# Designing a minibinder against a bacterial EIIA protein

The target is EIIA 2 of the bacterial phosphoenolpyruvate-dependent sugar phosphotransferase system: MDANVFSKANILFDHDSQTQEEAFHAIAEHVNKLGYADSVDSFFTGLMNREKETTTGFKNGIAIPHSNDASVKRPGLFVIKFDHQIEWNALDKKPVQVAIALSIPQEGSKEHLRLLSKIARKLMDEDFTKIILENDDPDILAQAINEI

The starting design is a 90-residue minibinder: SLFDKNYKVEVSAKGLYASLEVKDGIATVEVAQVEEPRTKKQFRKRKKEFLHLLRMLKDALLKNYPKGSADYREVKKVMDEIIKKLEADQ

The predicted pose of the binder on its target:
Amino acid sequence: MDANVFSKANILFDHDSQTQEEAFHAIAEHVNKLGYADSVDSFFTGLMNREKETTTGFKNGIAIPHSNDASVKRPGLFVIKFDHQIEWNALDKKPVQVAIALSIPQEGSKEHLRLLSKIARKLMDEDFTKIILENDDPDILAQAINEI
Amino acid sequence: SLFDKNYKVEVSAKGLYASLEVKDGIATVEVAQVEEPRTKKQFRKRKKEFLHLLRMLKDALLKNYPKGSADYREVKKVMDEIIKKLEADQ
Repeated sequence: MDANVFSKANILFDHDSQTQEEAFHAIAEHVNKLGYADSVDSFFTGLMNREKETTTGFKNGIAIPHSNDASVKRPGLFVIKFDHQIEWNALDKKPVQVAIALSIPQEGSKEHLRLLSKIARKLMDEDFTKIILENDDPDILAQAINEI
Repeated sequence: SLFDKNYKVEVSAKGLYASLEVKDGIATVEVAQVEEPRTKKQFRKRKKEFLHLLRMLKDALLKNYPKGSADYREVKKVMDEIIKKLEADQ
């Protein structure tokens, strides 16, 4: 995977978030800190607005929050591991422990949706999801993400 | 007018799959599935999970096209056909 889209710096270990709103804000702060979006509040609102359409919570403690908010400057993939289980109205009704987040620029978004499709394919792979859920080593996590 | 050349569509069922494609006008999607369910109950559960992801991809893809445009209508039509074929499989 392109190092500009994902690197180990894009992995966040979140110790404090207990709610989805807190998680979205922590993600937006991380995305902005790394320069993928120009505005924390704008990207945060983009995540909230996308979530209102349908849940991004999938199954087995994994969610895929994503936004093509106008503040997005670069396509990015981020992995957030939460210490707390977070209610996300997920498809299997279980709380979330890992978010695989995406920033999607509005320019060229047709091409960037291929990444979302590849992630969706990997979410059906139980070997992949097991690695993401069970490991806290950034090198192991990054290796798994780079194989998307 | 999604540049009415190239194309694809697809579907499948037991191993799920999906697709769409198009190509020079772009579009794309895909998905897949590695494991085949062993029971009808397992298949119905996997199908529900798969369709959730597929609908997410449809919605994300449609945001690239103005509502009411010919391209929006065509992408939506094809994605809805794929979804309906997968929903109908028991």

The binder lays a helix across a largely hydrophobic patch. Its F50, L53, M56 and L57 together cover target F58, I64, L116, A120, L123 and M124, while a binder strand runs past target K110, R114 and S117.

Every effect on binding described here comes from a calculation on modelled structures, and neither structures nor effects have been measured. Each mutant is built on, and compared with, the best design so far, called the baseline.

## The helix and the neighbouring strand

What happens with V31G + L61R, one change in the strand and one in the helix? Predicted affinity decreases sharply, and the binder can no longer be placed reliably. In the baseline, V31 only grazes target R121, while L61 rests against target L113. A charge may suit that hydrophobic contact poorly, and glycine may loosen the strand, but either change could be responsible.

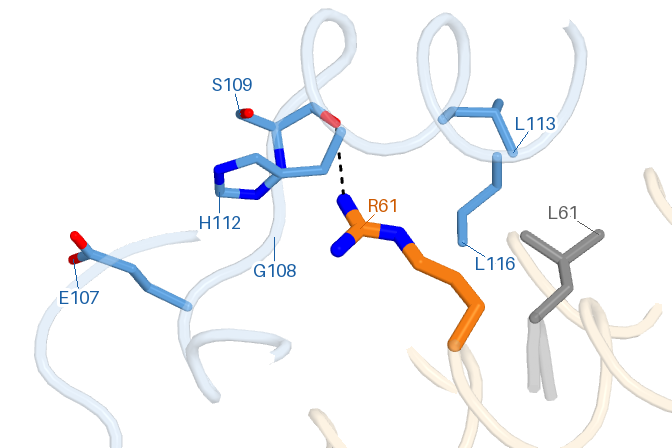
L61R near target S109, H112, L113 and L116, with the old side chain gray, the new one orange and target residues blue. The close-ups each come from a single predicted structure, whose polar contacts are dashed; the text goes by what most predictions agree on, which may be fewer bonds.

How does the helix take E49G + H52F? The modelled interface improves, and this mutant becomes the baseline. Glycine gives up E49's salt bridge to target K59 and most of its packing. F52 loses histidine's hydrogen bond to the backbone of target T55, but lies against T55, T56 and G57 as well as F58 and L91. Broader aromatic coverage of this target loop plausibly outweighs the lost polar contacts, though neither change is tested alone.

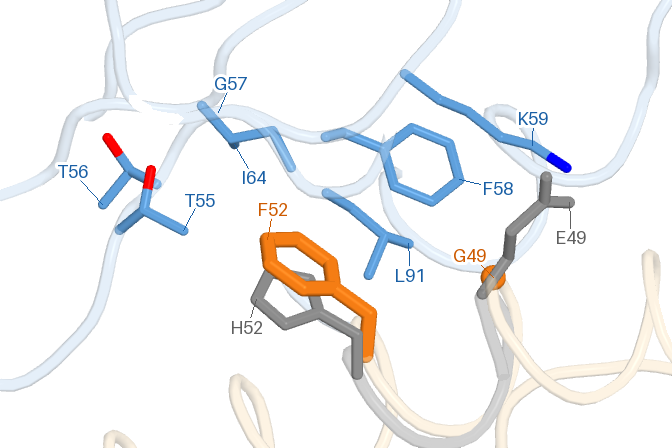
E49G + H52F beside target T55 through K59, I64 and L91.

Would more phenylalanines, L53F + K63F, do the same? They are expected to reduce affinity greatly, and no trustworthy binding arrangement emerges. L53 nestles among target F58, A120, L123 and M124, where a ring may be too bulky. Replacing K63 also removes a salt bridge to target E53, so crowding is only one candidate cause.

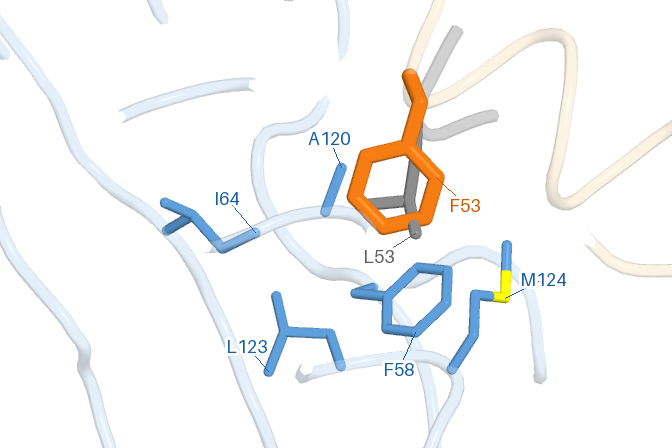
L53F among target F58, I64, A120, L123 and M124.

What about Q33G, in the loop after the strand? Predicted affinity increases, and the change is carried forward. Q33 touches target M124 in the starting design, but has no stable partner in the baseline, and glycine has none either. The contacts do not explain the gain; perhaps glycine lets the loop turn more easily.

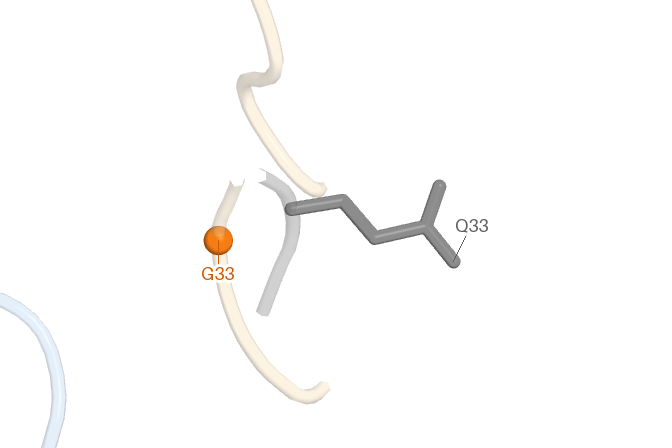
Q33G, with no target residue near enough to be drawn.

How does the strand respond to V29L? The modelled interface deteriorates. V29 makes a backbone hydrogen bond to target S117, whereas L29 here only brushes that residue. Valine's branched side chain favors strand geometry, so leucine may support this segment less well.

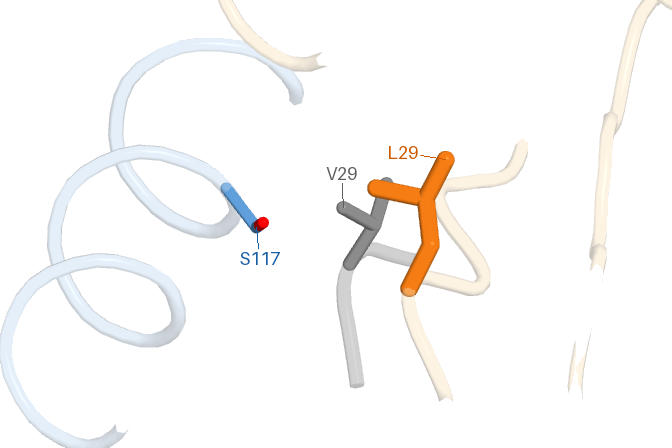
V29L next to target S117.

## The C-terminal end of the helix

Does exchanging one polar residue for another, N64T, matter? Predicted affinity is essentially unchanged, and the baseline stays. N64 hydrogen-bonds to target S109 and lies against S109 and K110, while threonine merely skims L113. Those asparagine contacts appear dispensable in this setting.

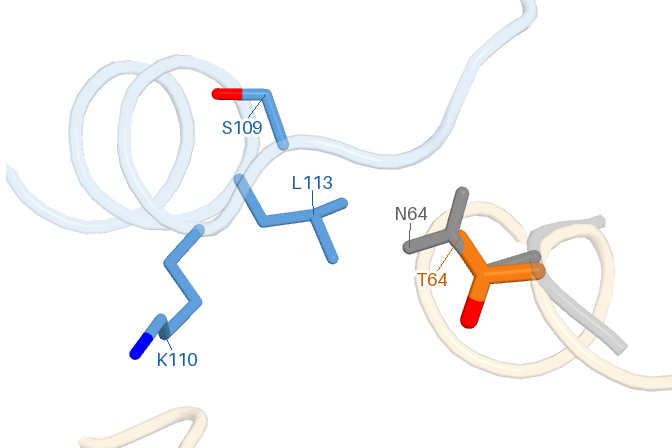
N64T near target S109, K110 and L113.

What if the strand change returns as V29L + N64A? Predicted affinity decreases. A64 still meets target K110 but lacks the bond to S109, and binder V34 gains contact with target M124. This time L29 keeps its backbone bond to target S117, so losing that bond cannot explain both V29L mutants. Since V29L is unfavorable alone, alanine need not be the cause.

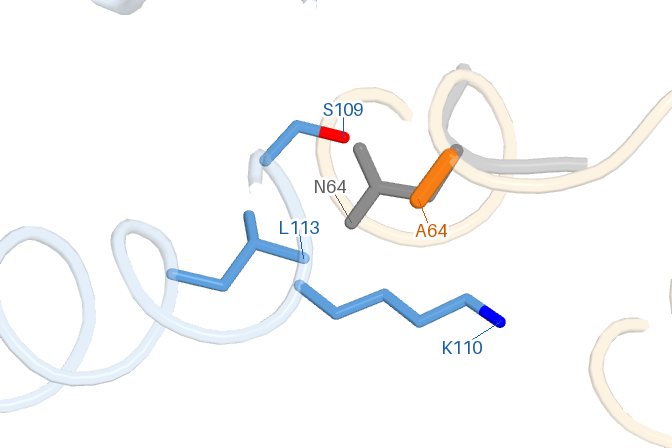
N64A, from V29L + N64A, with target S109, K110 and L113.

And when that alanine joins a loop change, in G25W + N64A? The modelled interface deteriorates severely. Tryptophan reaches target K110, where glycine has no lasting contact, but binder I26 loses its hold on that lysine. A64 only grazes the target, binder A32 leaves target R121, and binder L57 leaves target A120. The new contact seems to come with a poorer fit elsewhere.

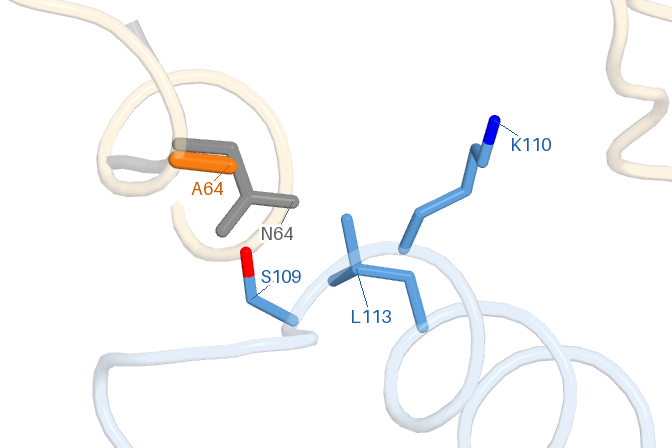
N64A, from G25W + N64A, with target S109, K110 and L113.

What does removing a charge with K63N do? It is expected to reduce affinity. K63 lies near the like charge of target R50, but also forms a salt bridge with E53. Asparagine has neither interaction and just reaches target N68, while binder I26 and M56 lose contact with target K110 and L116, respectively. Any relief from repulsion apparently fails to cover these losses.

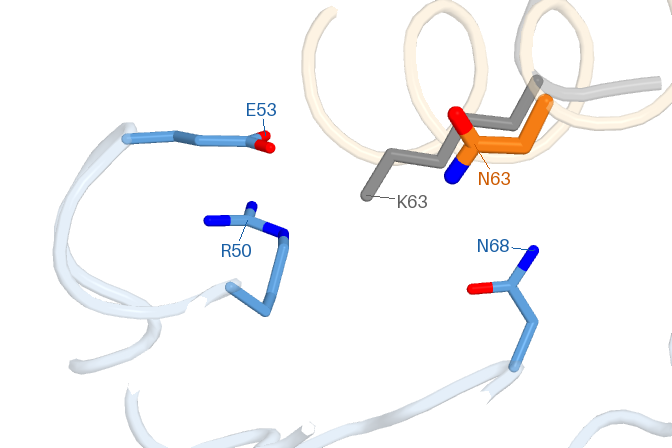
K63N near target R50, E53 and N68.

## The surface around target R121 and M124

Does a longer side chain in the loop, A32M, make a difference? The modelled interface is about as good as before, so A32 stays. Both residues lean on target R121, and methionine's extra length finds no new partner.

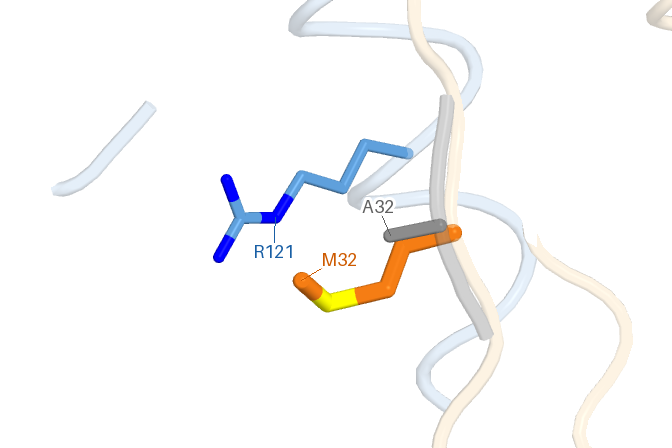
A32M beside target R121.

What follows from trimming the helix face with F50L + L57A? Predicted affinity decreases. L50 preserves the contact with target M124, but A57 scarcely reaches L116, where leucine spans L116, S117 and A120. Binder M56 also loses target L116. A gap at position 57 is a likely explanation, although F50L may contribute.

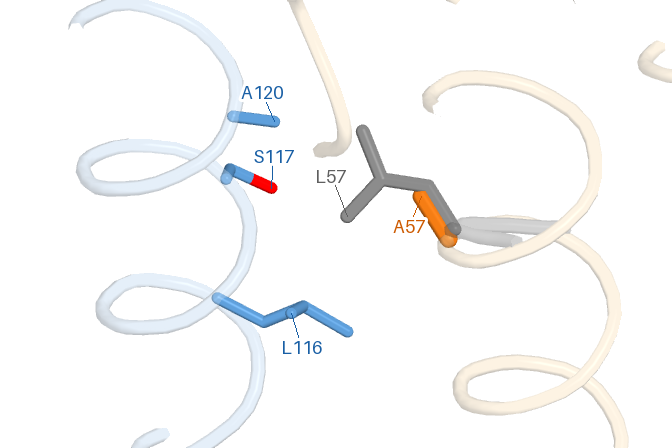
L57A facing target L116, S117 and A120.

How does the sheet handle L16Q + E30P? A large decrease in affinity is predicted. Position 16 moves from a faint touch on target M124 to contact with K110, and position 30 loses its slight contact with S117. Binder V31 and A32 now meet target L113, while I26 and K48 lose their packing partners. Proline lacks a backbone NH and may distort the strand, but its effect cannot be separated from glutamine's.

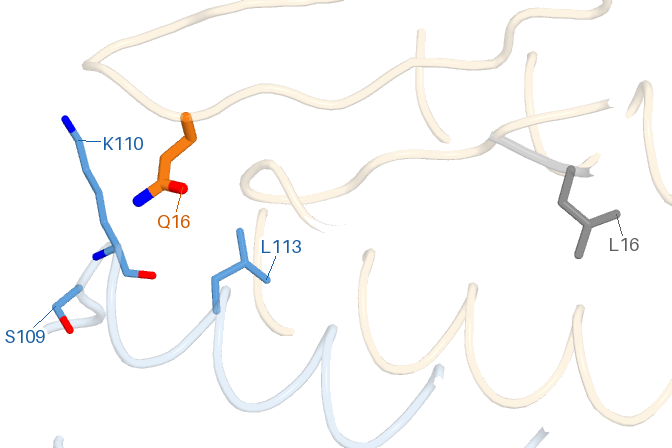
L16Q near target S109, K110 and L113, with the old binder laid onto the new pose.

Where does V31A + R46F lead? The modelled interface deteriorates markedly, and the binder shifts. F46 meets target M124, as arginine does, while A31 loses valine's light contacts with S117, A120 and R121. Binder I26, A32 and L57 also lose contacts. Both the smaller strand residue and the missing charge could play a part.

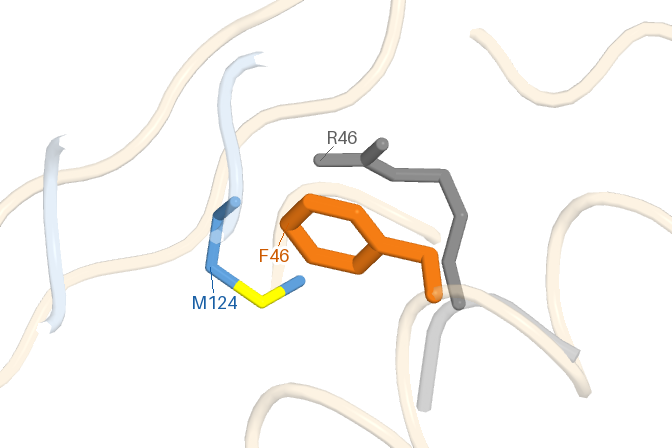
R46F beside target M124.

## The sheet and the rim of the site

What comes of E36M, in the fourth strand? The change is expected to enhance affinity, and it joins the baseline. Glutamate has no consistent partner, whereas methionine lies against target R121, plausibly along arginine's hydrocarbon stem. Other contacts rearrange: binder L16 replaces I26 on target K110, V31 and A32 meet target L113, and K48 leaves target L91. The gain may reflect this whole rearrangement.

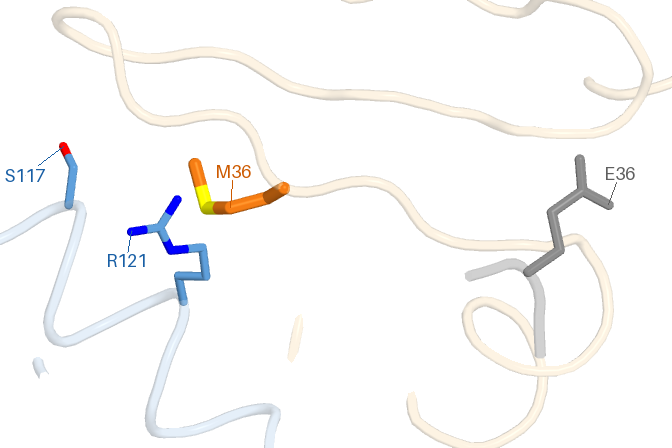
E36M near target S117 and R121, with the old binder superimposed on the new pose.

How about changing both ends of the helix's contact face, with K45Q + N64G? Predicted affinity decreases steeply. Q45 gains only a glancing contact with target K59, and G64 loses the hydrogen bond to S109. The binder moves, undoing the new contacts of L16, V31 and A32. Since threonine is tolerated at 64 on an earlier baseline without that bond, glycine's tendency to weaken helices may matter more, though K45Q is not ruled out.

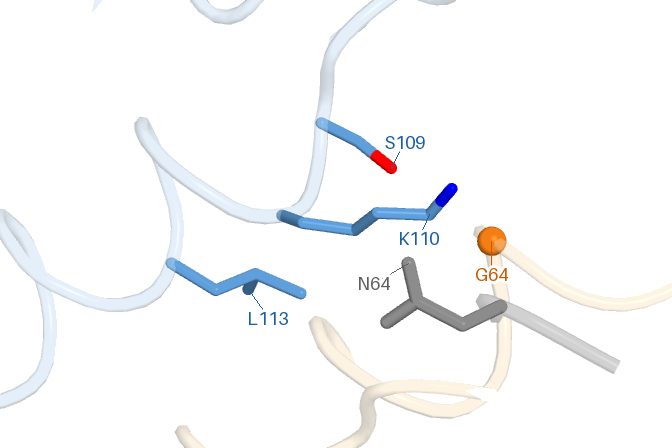
N64G near target S109, K110 and L113.

What does A32L do on this baseline? The modelled interface deteriorates. A32 now sits against target L113 and R114, with a backbone hydrogen bond to R114. Leucine instead meets R121, and several older contacts return at the expense of those made by binder L16, V31 and V34. The rearranged interface seems to need a small residue here, although the earlier one accommodates methionine.

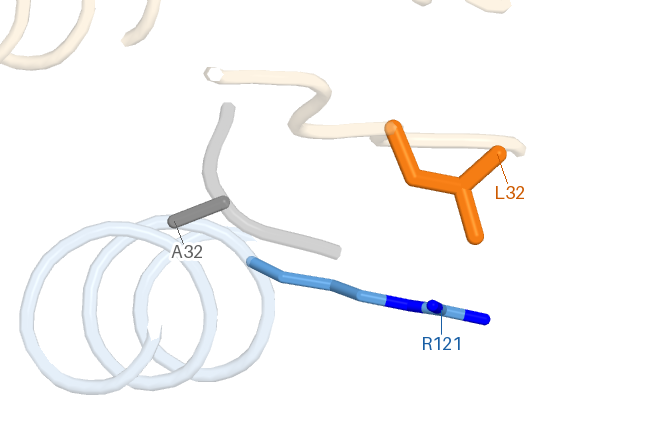
A32L beside target R121, with the old binder overlaid on the new pose.

## The whole interface

The best design carries Q33G + E36M + E49G + H52F, and its predicted affinity is far above that of the start, with a confidently modelled interface. Its sequence is: SLFDKNYKVEVSAKGLYASLEVKDGIATVEVAGVEMPRTKKQFRKRKKGFLFLLRMLKDALLKNYPKGSADYREVKKVMDEIIKKLEADQ

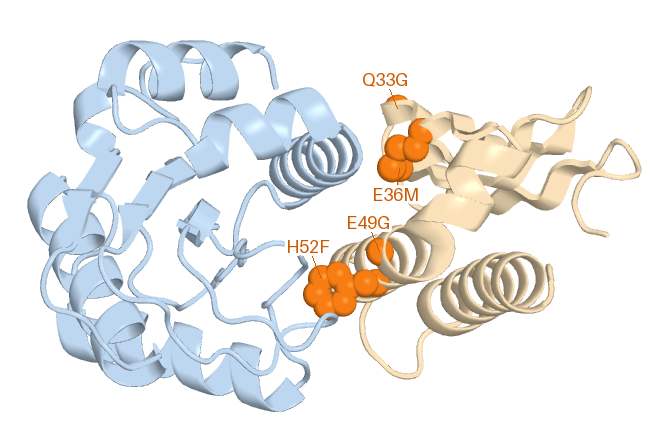
The final complex, with the target pale blue, the binder pale orange and side chains that differ from the start as orange spheres.

What, then, does this target want? The predictions favor a hydrophobic helix face, with binder F50 on target M124, L53 between target F58 and A120, M56 and L57 around target L116, and L61 on target L113. They also favor an aromatic residue at binder position 52 against the target's T55–F58 loop, at least when paired with G49.

Along the sheet, they favor nonpolar contacts from binder L16, V31, V34 and M36 to the target helix running from K110 to R121, with valine at 29, a small residue at 32 and glycine at 33. At the rim, binder R46 pairs with target E126, lysine is preferred to asparagine at 63, and position 64 accepts asparagine or, on an earlier baseline, threonine.

The warnings come mostly from paired changes and are therefore less certain. The predictions argue against extra bulk at binder positions 25 and 53, a small residue at 31 or 57, charge at 61, proline at 30 and glycine at 64.